# Antibody changes at the sheet and helix surface of a DUF2004 protein

The antibody Fv in this study covered a patch of a DUF2004 domain-containing protein from Dactylosporangium where β-strands meet a helix. Aromatic and aliphatic side chains make up much of this surface, bordered by a proline-containing loop and the polar N-terminal segment.

Target sequence: MTSNVWETTIECAGRTVAVDLWFNDAPPDAAAQDRVARFTADADEFDRAARRAIREDPVLGEYLEHHVDDLGEEPSDEETFLRRLHLVRIGLYPGEPDRCACFDYTTGRDVTDCLVAVRFDARGAVTGLAMES

Starting antibody: VH: QVQLVQSGAEVKKPGASVKLSCKASGYTLSSYETNWVRQAPGQGLEWIGRIWSGFGLTSYAQKFQGRATLTADESTSTAYMELSSLRSEDTAVYFCARFDLESKIIYASYWGQGTLVTVSS VL: DIQMTQSPSSLSASVGDRVTITCRASQSISNKLNWYQQKPGKAPKLLIYAASRLQSGVPSRFSGSGSGTDFTLTISSLQPEDFATYYCQQSRSMEITFGQGTKVEIK

Backbone model:
Amino acid sequence: MTSNVWETTIECAGRTVAVDLWFNDAPPDAAAQDRVARFTADADEFDRAARRAIREDPVLGEYLEHHVDDLGEEPSDEETFLRRLHLVRIGLYPGEPDRCACFDYTTGRDVTDCLVAVRFDARGAVTGLAMES
Amino acid sequence: QVQLVQSGAEVKKPGASVKLSCKASGYTLSSYETNWVRQAPGQGLEWIGRIWSGFGLTSYAQKFQGRATLTADESTSTAYMELSSLRSEDTAVYFCARFDLESKIIYASYWGQGTLVTVSS
Amino acid sequence: DIQMTQSPSSLSASVGDRVTITCRASQSISNKLNWYQQKPGKAPKLLIYAASRLQSGVPSRFSGSGSGTDFTLTISSLQPEDFATYYCQQSRSMEITFGQGTKVEIK
């Protein structure tokens, strides 16, 4: 199975955010385009939705207790962690309606430091959340 | 038959802006990325940026970030490139090109005929 | 960004000659290297993509080789219509870059 990636950047919440688009050799058709286009067009809206999902995640406190050293120079409570958390990458998967976008967050400088990933389906609903261990 | 037809030559003064058009036929513009490349007299090819209009996504060479703006109008199948704050060094032929993607390789399969932009006082 | 350096900048050759043009990338680009031909007053024309794959309609006297940082375009027997400028182009990074060009002139 051949996967292609197309890369660019957008501005979201006052920051430059990486975008990568994943598809097969066939050019994405109109349905595939429609599935994912709003996640970059309305990125600020989905950033807010993702942040809300992270804040409300029942394991956030426990995660921070176990991973404070991995977060860098200073200890973080939930409020400090959430304040420093910023979007660094949007992954777009137009061929996967149930997991067509992924928003990656970090308190660091770039994508390789991703701490939290939030996944969306084609309706714009959060369908998954992962915190790096 | 894929074809890219570009707008006519432009003469501009330093500090002005120019907006060039590239009309695509024989394919759906939104399904492919459109790239812009320029060539100063007697010089090589220089990439400006690209747009994938179906996703509303653009990418620019760092040299042109903030000066170049790529847009598209799907209803007229036309891509546009606007370059602001023109200088004499921007005198060049500007090409649009459809890039194809196959097995992780991106390459320019089709080119417009080019538009000469002359910037002189 | 990734800088592409072509060699030579120009060359003179006769019809029937074997011509070799090289392109060097400042860092590895795997096989993500394309070759274009451009005649005066015309748009570039794709010859080879993915380092070695011949574009449809391009004569078989054109061939490409290489991977990583060093790439070669070869014309096995130069024809009158082959006098042109040749450019390599990498597509490994988001910022696409071209070599500076190699002008092939009639001797």

All structures and outcomes here are computed predictions, untested by experiment. Residues are numbered sequentially along each chain, without an antibody numbering scheme.

At the start, heavy-chain CDR-H2 lay across the strands and helix, CDR-H1 reached target Trp6 and Pro27, and CDR-H3 met target Asn4 and Phe23. Light-chain Met94 rested against target Glu7 and Thr8. Each trial altered the best design so far, called the parent, and was compared with it.

## Trial 1: heavy-chain Leu57→Val

Heavy-chain Leu57, in CDR-H2, lay against target Trp6, Thr8, Val19 and Thr40. Changing it to valine was strongly disfavored by the calculation, and the antibody could not be placed reliably. Valine is shorter and branches nearer the backbone, so it may have failed to bridge the strands and helix.

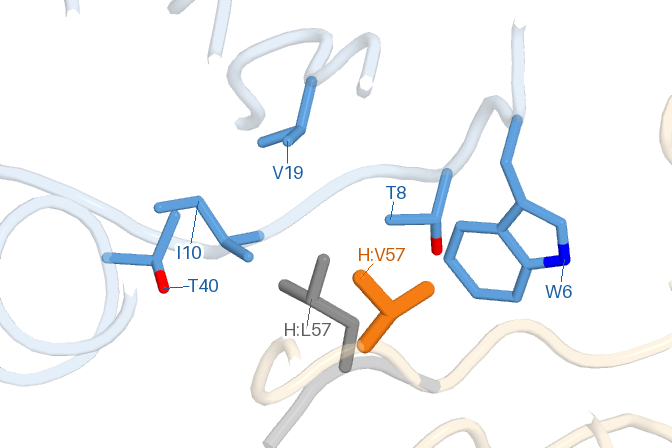
Heavy-chain Leu57→Val laid onto the parent's pose, with the old side chain gray, the new one orange, and target Trp6, Thr8, Val19 and Thr40 blue. These views use one predicted model apiece and draw its polar contacts as dashes; the text follows the consensus of the predictions, so the two can differ.

## Trial 2: heavy-chain Tyr32→His and Leu101→Phe

Heavy-chain Tyr32 in CDR-H1 rested on target Pro27, while heavy-chain Leu101 in CDR-H3 touched target Asn4 and Phe23. Together, histidine and phenylalanine were predicted to strengthen binding, and this variant became the parent.

His32 only grazed the proline, and Phe101 met target Trp6 and Phe23. Heavy-chain Phe55 and Lys104 also gained contacts with target Pro94 and Thr2, respectively. The interface may have settled more closely overall, but neither change could be credited alone.

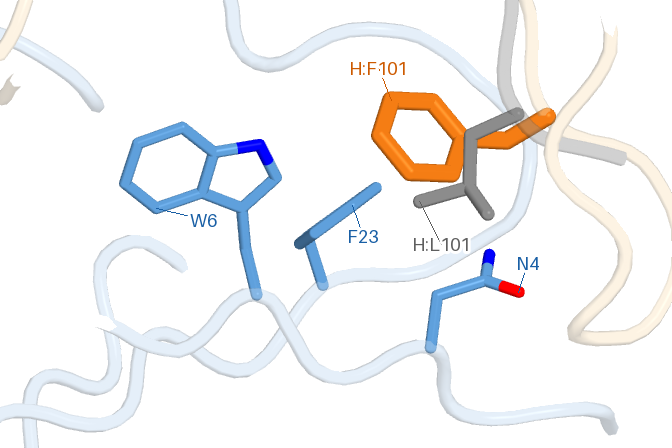
Heavy-chain Leu101→Phe beside target Asn4, Trp6 and Phe23.

## Trial 3: heavy-chain Phe55→Trp

Heavy-chain Phe55, in CDR-H2, sat among target Leu21, Pro28, Gln33, Val36 and Pro94. Tryptophan here was predicted to weaken binding greatly. No dependable pose emerged, perhaps because the double ring was too large for this mostly nonpolar space beside the helix.

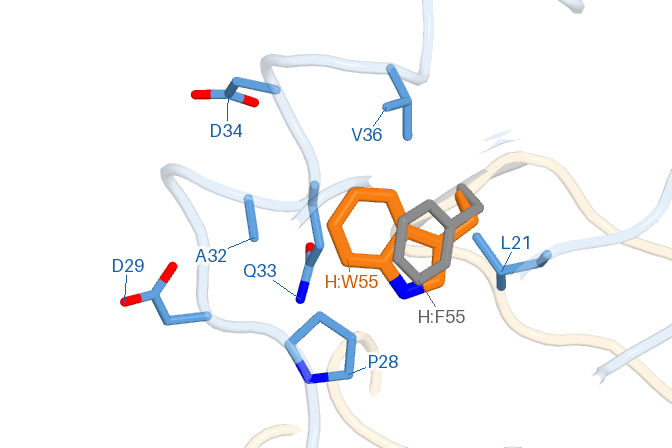
Heavy-chain Phe55→Trp laid onto the parent's pose, near target Leu21, Pro28, Gln33 and Val36.

## Trial 4: heavy-chain Glu33→Gln

In CDR-H1, heavy-chain Glu33 both leaned on target Trp6 and hydrogen-bonded to it. The calculation heavily disfavored glutamine and left the binding geometry uncertain. Since glutamine keeps the size but removes the charge, the carboxylate probably mattered, plausibly as a stronger acceptor for the indole NH.

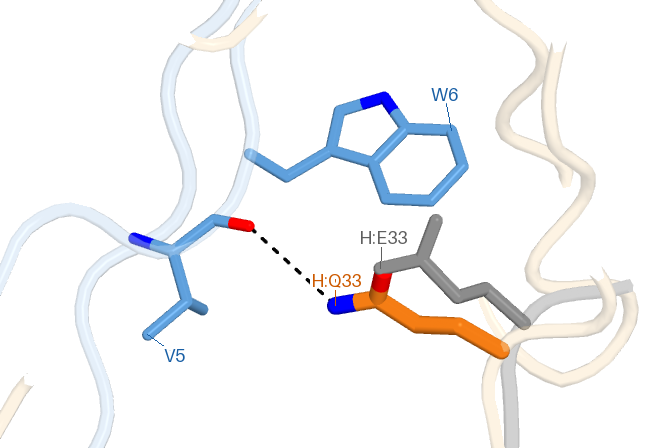
Heavy-chain Glu33→Gln with target Val5 and Trp6.

## Trial 5: heavy-chain Phe101→Asp

The ring of heavy-chain Phe101, lying against target Trp6 and Phe23, gave way to a small acid. Predicted binding was essentially unchanged, and the parent was kept. Asp101 touched target Asn4 and Phe23, while the backbone of heavy-chain Ser103 gained a hydrogen bond to that asparagine. These polar contacts may have offset the lost aromatic packing.

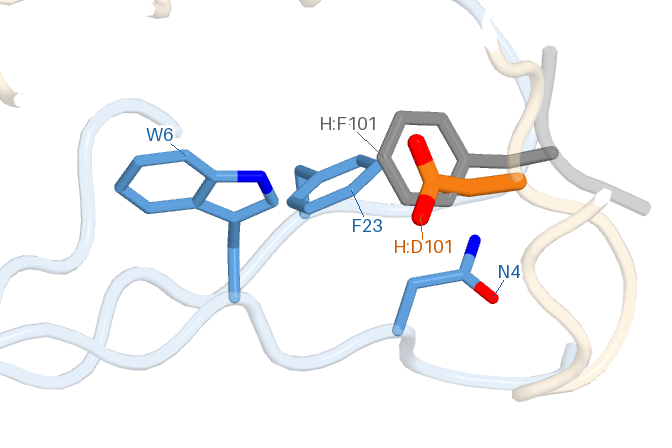
Heavy-chain Phe101→Asp beside target Asn4, Trp6 and Phe23.

## Trial 6: heavy-chain Trp52→Phe

Heavy-chain Trp52, in CDR-H2, covered the hydrophobic cluster of target Trp6, Leu21, Phe23 and Pro28. Phenylalanine was favored by the calculation and carried forward. It reached all the same residues, and heavy-chain Ser31 gained a hydrogen bond to the backbone of target Pro28. The smaller ring may have let neighboring CDR-H1 approach more closely.

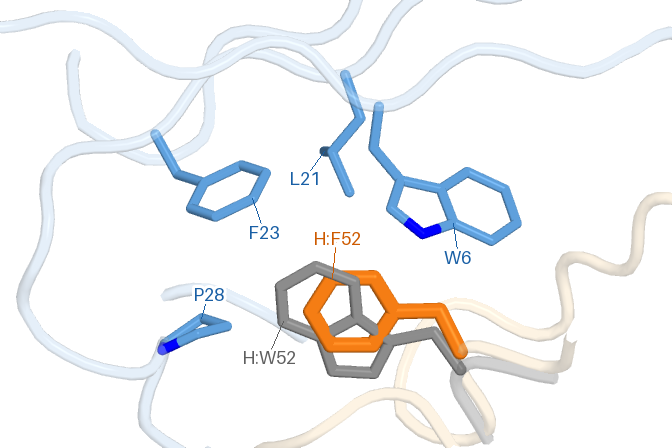
Heavy-chain Trp52→Phe among target Trp6, Leu21, Phe23 and Pro28.

## Trial 7: heavy-chain Glu33→Asp

This change shortened heavy-chain Glu33, the hydrogen-bonding partner of target Trp6, by one methylene. It was predicted to strengthen binding and entered the parent. Asp33 preserved both the bond and the packing, and heavy-chain Leu57 now also reached target Leu21. Given the glutamine result, the likely explanation was that a shorter carboxylate kept the useful charge while allowing a snugger fit.

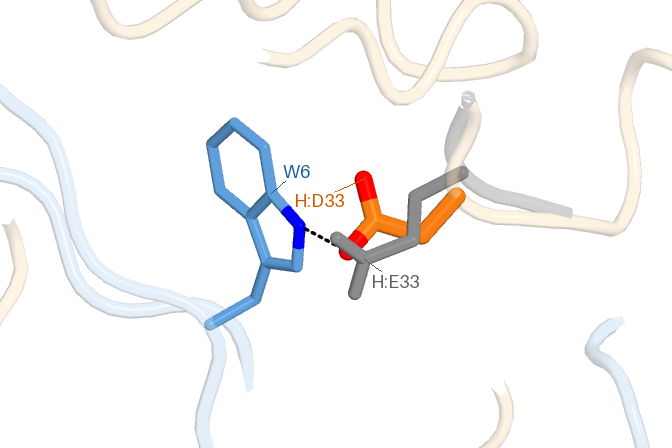
Heavy-chain Glu33→Asp next to target Trp6.

## Trial 8: heavy-chain Ser31→Gly and Ala108→Gly

Heavy-chain Ser31 hydrogen-bonded to target Gln33 and the backbone of target Pro28, whereas heavy-chain Ala108, in CDR-H3, had no persistent target contact. Glycine at both positions was disfavored by the calculation.

Gly31 merely brushed target Pro27, Pro28 and Gln33, and Gly108 stayed clear. Heavy-chain Phe101, Ser103 and Lys104 also lost contacts with target Asn4, Asp25 and Ser3, respectively. Removing the hydroxyl, loosening CDR-H3, or both could have been responsible.

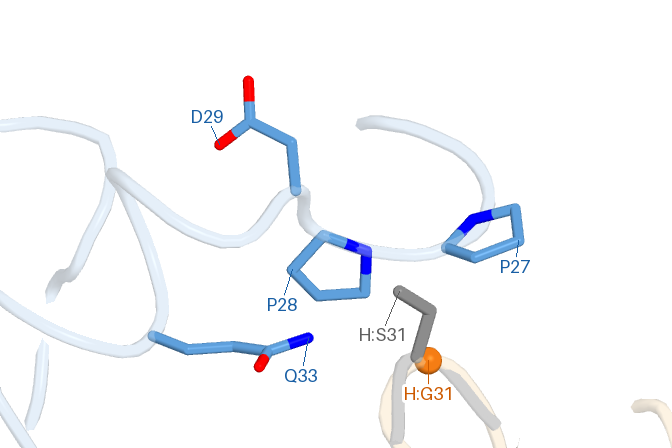
Heavy-chain Ser31→Gly with target Pro27, Pro28, Asp29 and Gln33.

## Trial 9: heavy-chain Ala108→Gly and Ser109→Gly

Neither heavy-chain Ala108 nor its CDR-H3 neighbor Ser109 steadily touched the target. With both replaced by glycine, the calculation showed no clear preference, so the parent stayed. The glycines formed no lasting target contacts either.

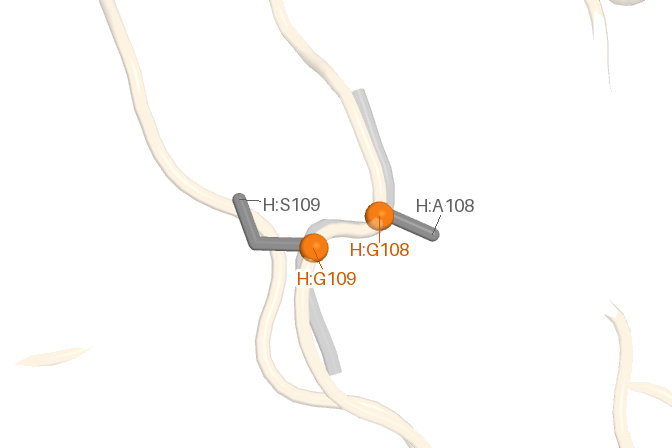
Heavy-chain Ala108→Gly and Ser109→Gly, with no target residue near enough to draw.

## Trial 10: heavy-chain Phe55→Gln and Leu57→Met

Heavy-chain Phe55 and Leu57 jointly covered a nonpolar stretch that included target Val19, Leu21 and Val36. Substituting glutamine and methionine was predicted to weaken binding sharply, and no trustworthy complex was found. A polar amide and a more flexible chain probably matched this surface poorly, although their effects could not be separated.

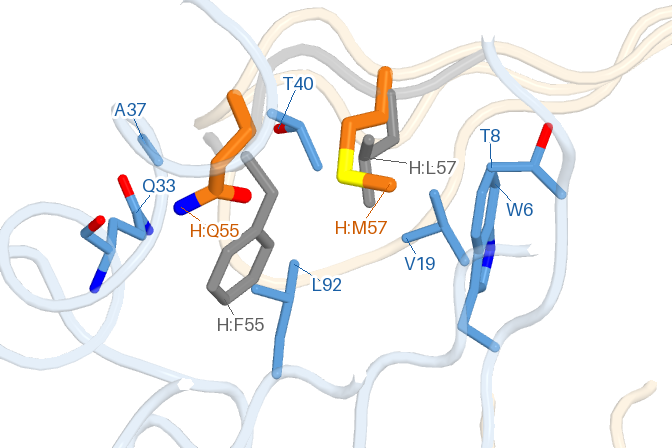
Heavy-chain Phe55→Gln and Leu57→Met laid onto the parent's pose, near target Trp6, Val19, Gln33 and Thr40.

## Trial 11: heavy-chain Ser103→Gln

Heavy-chain Ser103, in CDR-H3, used its backbone to hydrogen-bond with target Asn4 and Asp25. The calculation disfavored glutamine here. Gln103 reached target Thr2 and kept the bond to the aspartate but lost the one to the asparagine, suggesting that accommodating the longer side chain shifted the loop.

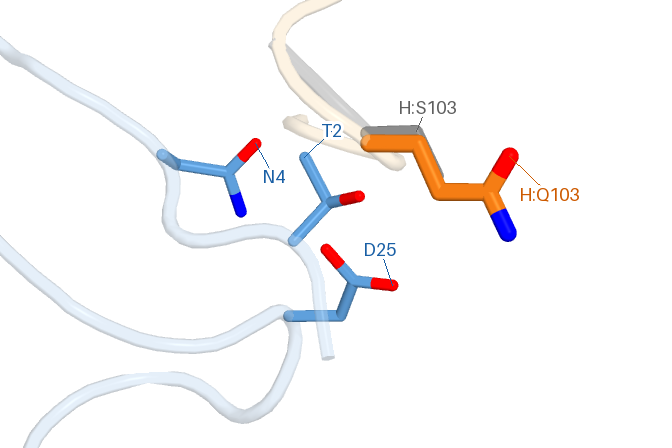
Heavy-chain Ser103→Gln with target Thr2, Asn4 and Asp25.

## Trial 12: heavy-chain Gly54→Asp and Phe55→Lys

Heavy-chain Gly54 skimmed target Gln33 and Ala37 on the helix, while heavy-chain Phe55 occupied the hydrophobic site around target Leu21 and Val36. The charged pair was strongly disfavored by the calculation, leaving no reliable contacts to inspect. Burying lysine would be costly, and aspartate might have crowded the helix or strained the loop, but either change could have dominated.

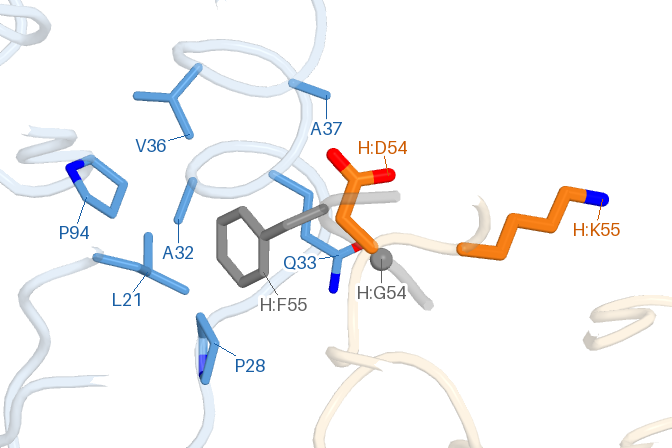
Heavy-chain Gly54→Asp and Phe55→Lys laid onto the parent's pose, near target Leu21, Gln33, Val36 and Ala37.

## Trial 13: heavy-chain Asp33→Leu and light-chain Met94→His

Heavy-chain Asp33 hydrogen-bonded to target Trp6, and light-chain Met94, in CDR-L3, lay along target Glu7 and Thr8. With leucine and histidine in their places, predicted binding was far weaker and the pose uncertain. Leucine's side chain cannot accept a hydrogen bond, which fitted the apparent preference for an acid, though the light-chain change may also have contributed.

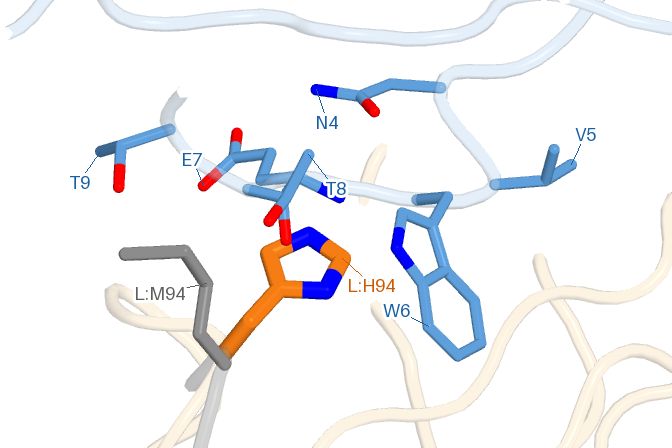
Light-chain Met94→His alongside target Trp6, Glu7 and Thr8.

## Trial 14: heavy-chain Ala108→Gly

Heavy-chain Ala108, which lacked a stable target contact, was now changed alone. Glycine was predicted to weaken binding. It made no steady contact itself, but heavy-chain Ser31 lost its hydrogen bond to target Gln33, and heavy-chain His32 and Phe52 lost their packing against target Pro27 and Pro28, respectively. An indirect effect on loop positioning was possible, but the contacts did not explain why the same change was tolerated in trial 9.

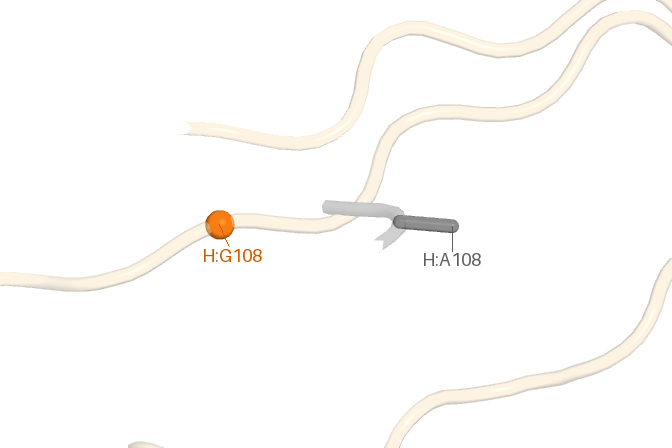
Heavy-chain Ala108→Gly with the parent laid onto the variant's pose and no target residue close enough to show.

## Trial 15: heavy-chain Leu57→Trp and Lys104→Arg

Heavy-chain Leu57 nestled among target Trp6, Thr8, Val19, Leu21 and Thr40. Heavy-chain Lys104 touched target Thr2 and Ser3, with its backbone hydrogen-bonded to target Asn4. The calculation strongly disfavored the combination of tryptophan and arginine and gave no convincing placement. Crowding by the indole was a plausible cause, but arginine was never tested separately.

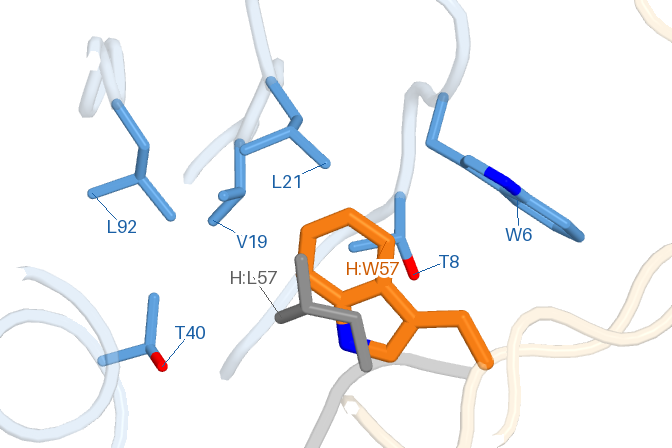
Heavy-chain Leu57→Trp with target Trp6, Thr8, Val19, Leu21, Thr40 and Leu92.

## Trial 16: heavy-chain Ser109→Gly

Heavy-chain Ser109 had no regular partner on the target. Changing it alone to glycine left predicted binding about the same, and the parent was retained. Gly109 likewise stayed out of the interface, so the hydroxyl appeared dispensable.

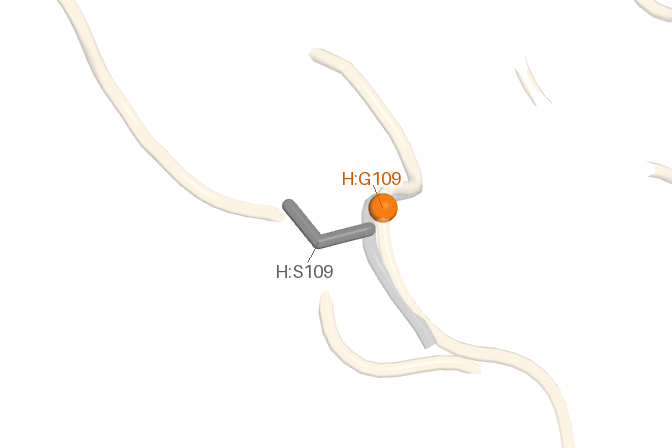
Heavy-chain Ser109→Gly, with no target residue within drawing range.

## The design with heavy-chain Tyr32→His, Glu33→Asp, Trp52→Phe and Leu101→Phe

The best design carried the changes from trials 2, 6 and 7. The calculation favored it greatly over the starting antibody and placed its interface with confidence.

Final antibody: VH: QVQLVQSGAEVKKPGASVKLSCKASGYTLSSHDTNWVRQAPGQGLEWIGRIFSGFGLTSYAQKFQGRATLTADESTSTAYMELSSLRSEDTAVYFCARFDFESKIIYASYWGQGTLVTVSS VL: DIQMTQSPSSLSASVGDRVTITCRASQSISNKLNWYQQKPGKAPKLLIYAASRLQSGVPSRFSGSGSGTDFTLTISSLQPEDFATYYCQQSRSMEITFGQGTKVEIK

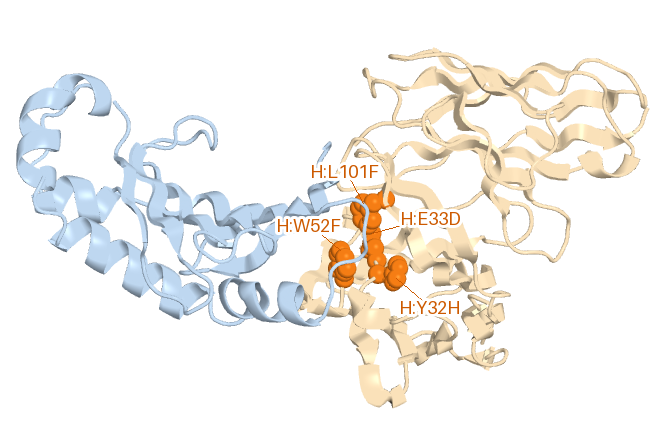
The whole final complex, with the target pale blue, the antibody pale orange, and side chains that differ from the start as orange spheres.

## What this target wants from a binder

The predictions favored closely sized hydrophobic side chains over target Trp6, Leu21, Phe23 and the adjoining helix: phenylalanine at heavy-chain positions 52 and 55, and leucine at 57. Beside them, they favored an acid at heavy-chain position 33 to hydrogen-bond with target Trp6, preferably aspartate.

Around this core, the favored design used heavy-chain Ser31 to bond with target Pro28 and Gln33, and the backbone at heavy-chain Ser103 to hold target Asn4 and Asp25. Heavy-chain Arg50 and Thr58 and light-chain Met94 lined the target's first strand, though none was tested alone. Heavy-chain position 101 accepted phenylalanine or aspartate, and 109 accepted serine or glycine.

On the heavy chain, the predictions argued against tryptophan at 52 or 55, valine at 57, loss of the charge at 33 and glutamine at 103. Polar or charged residues at 54 and 55 also fared poorly, although only in paired changes, and the mixed results for glycine at 108 made alanine the safer choice.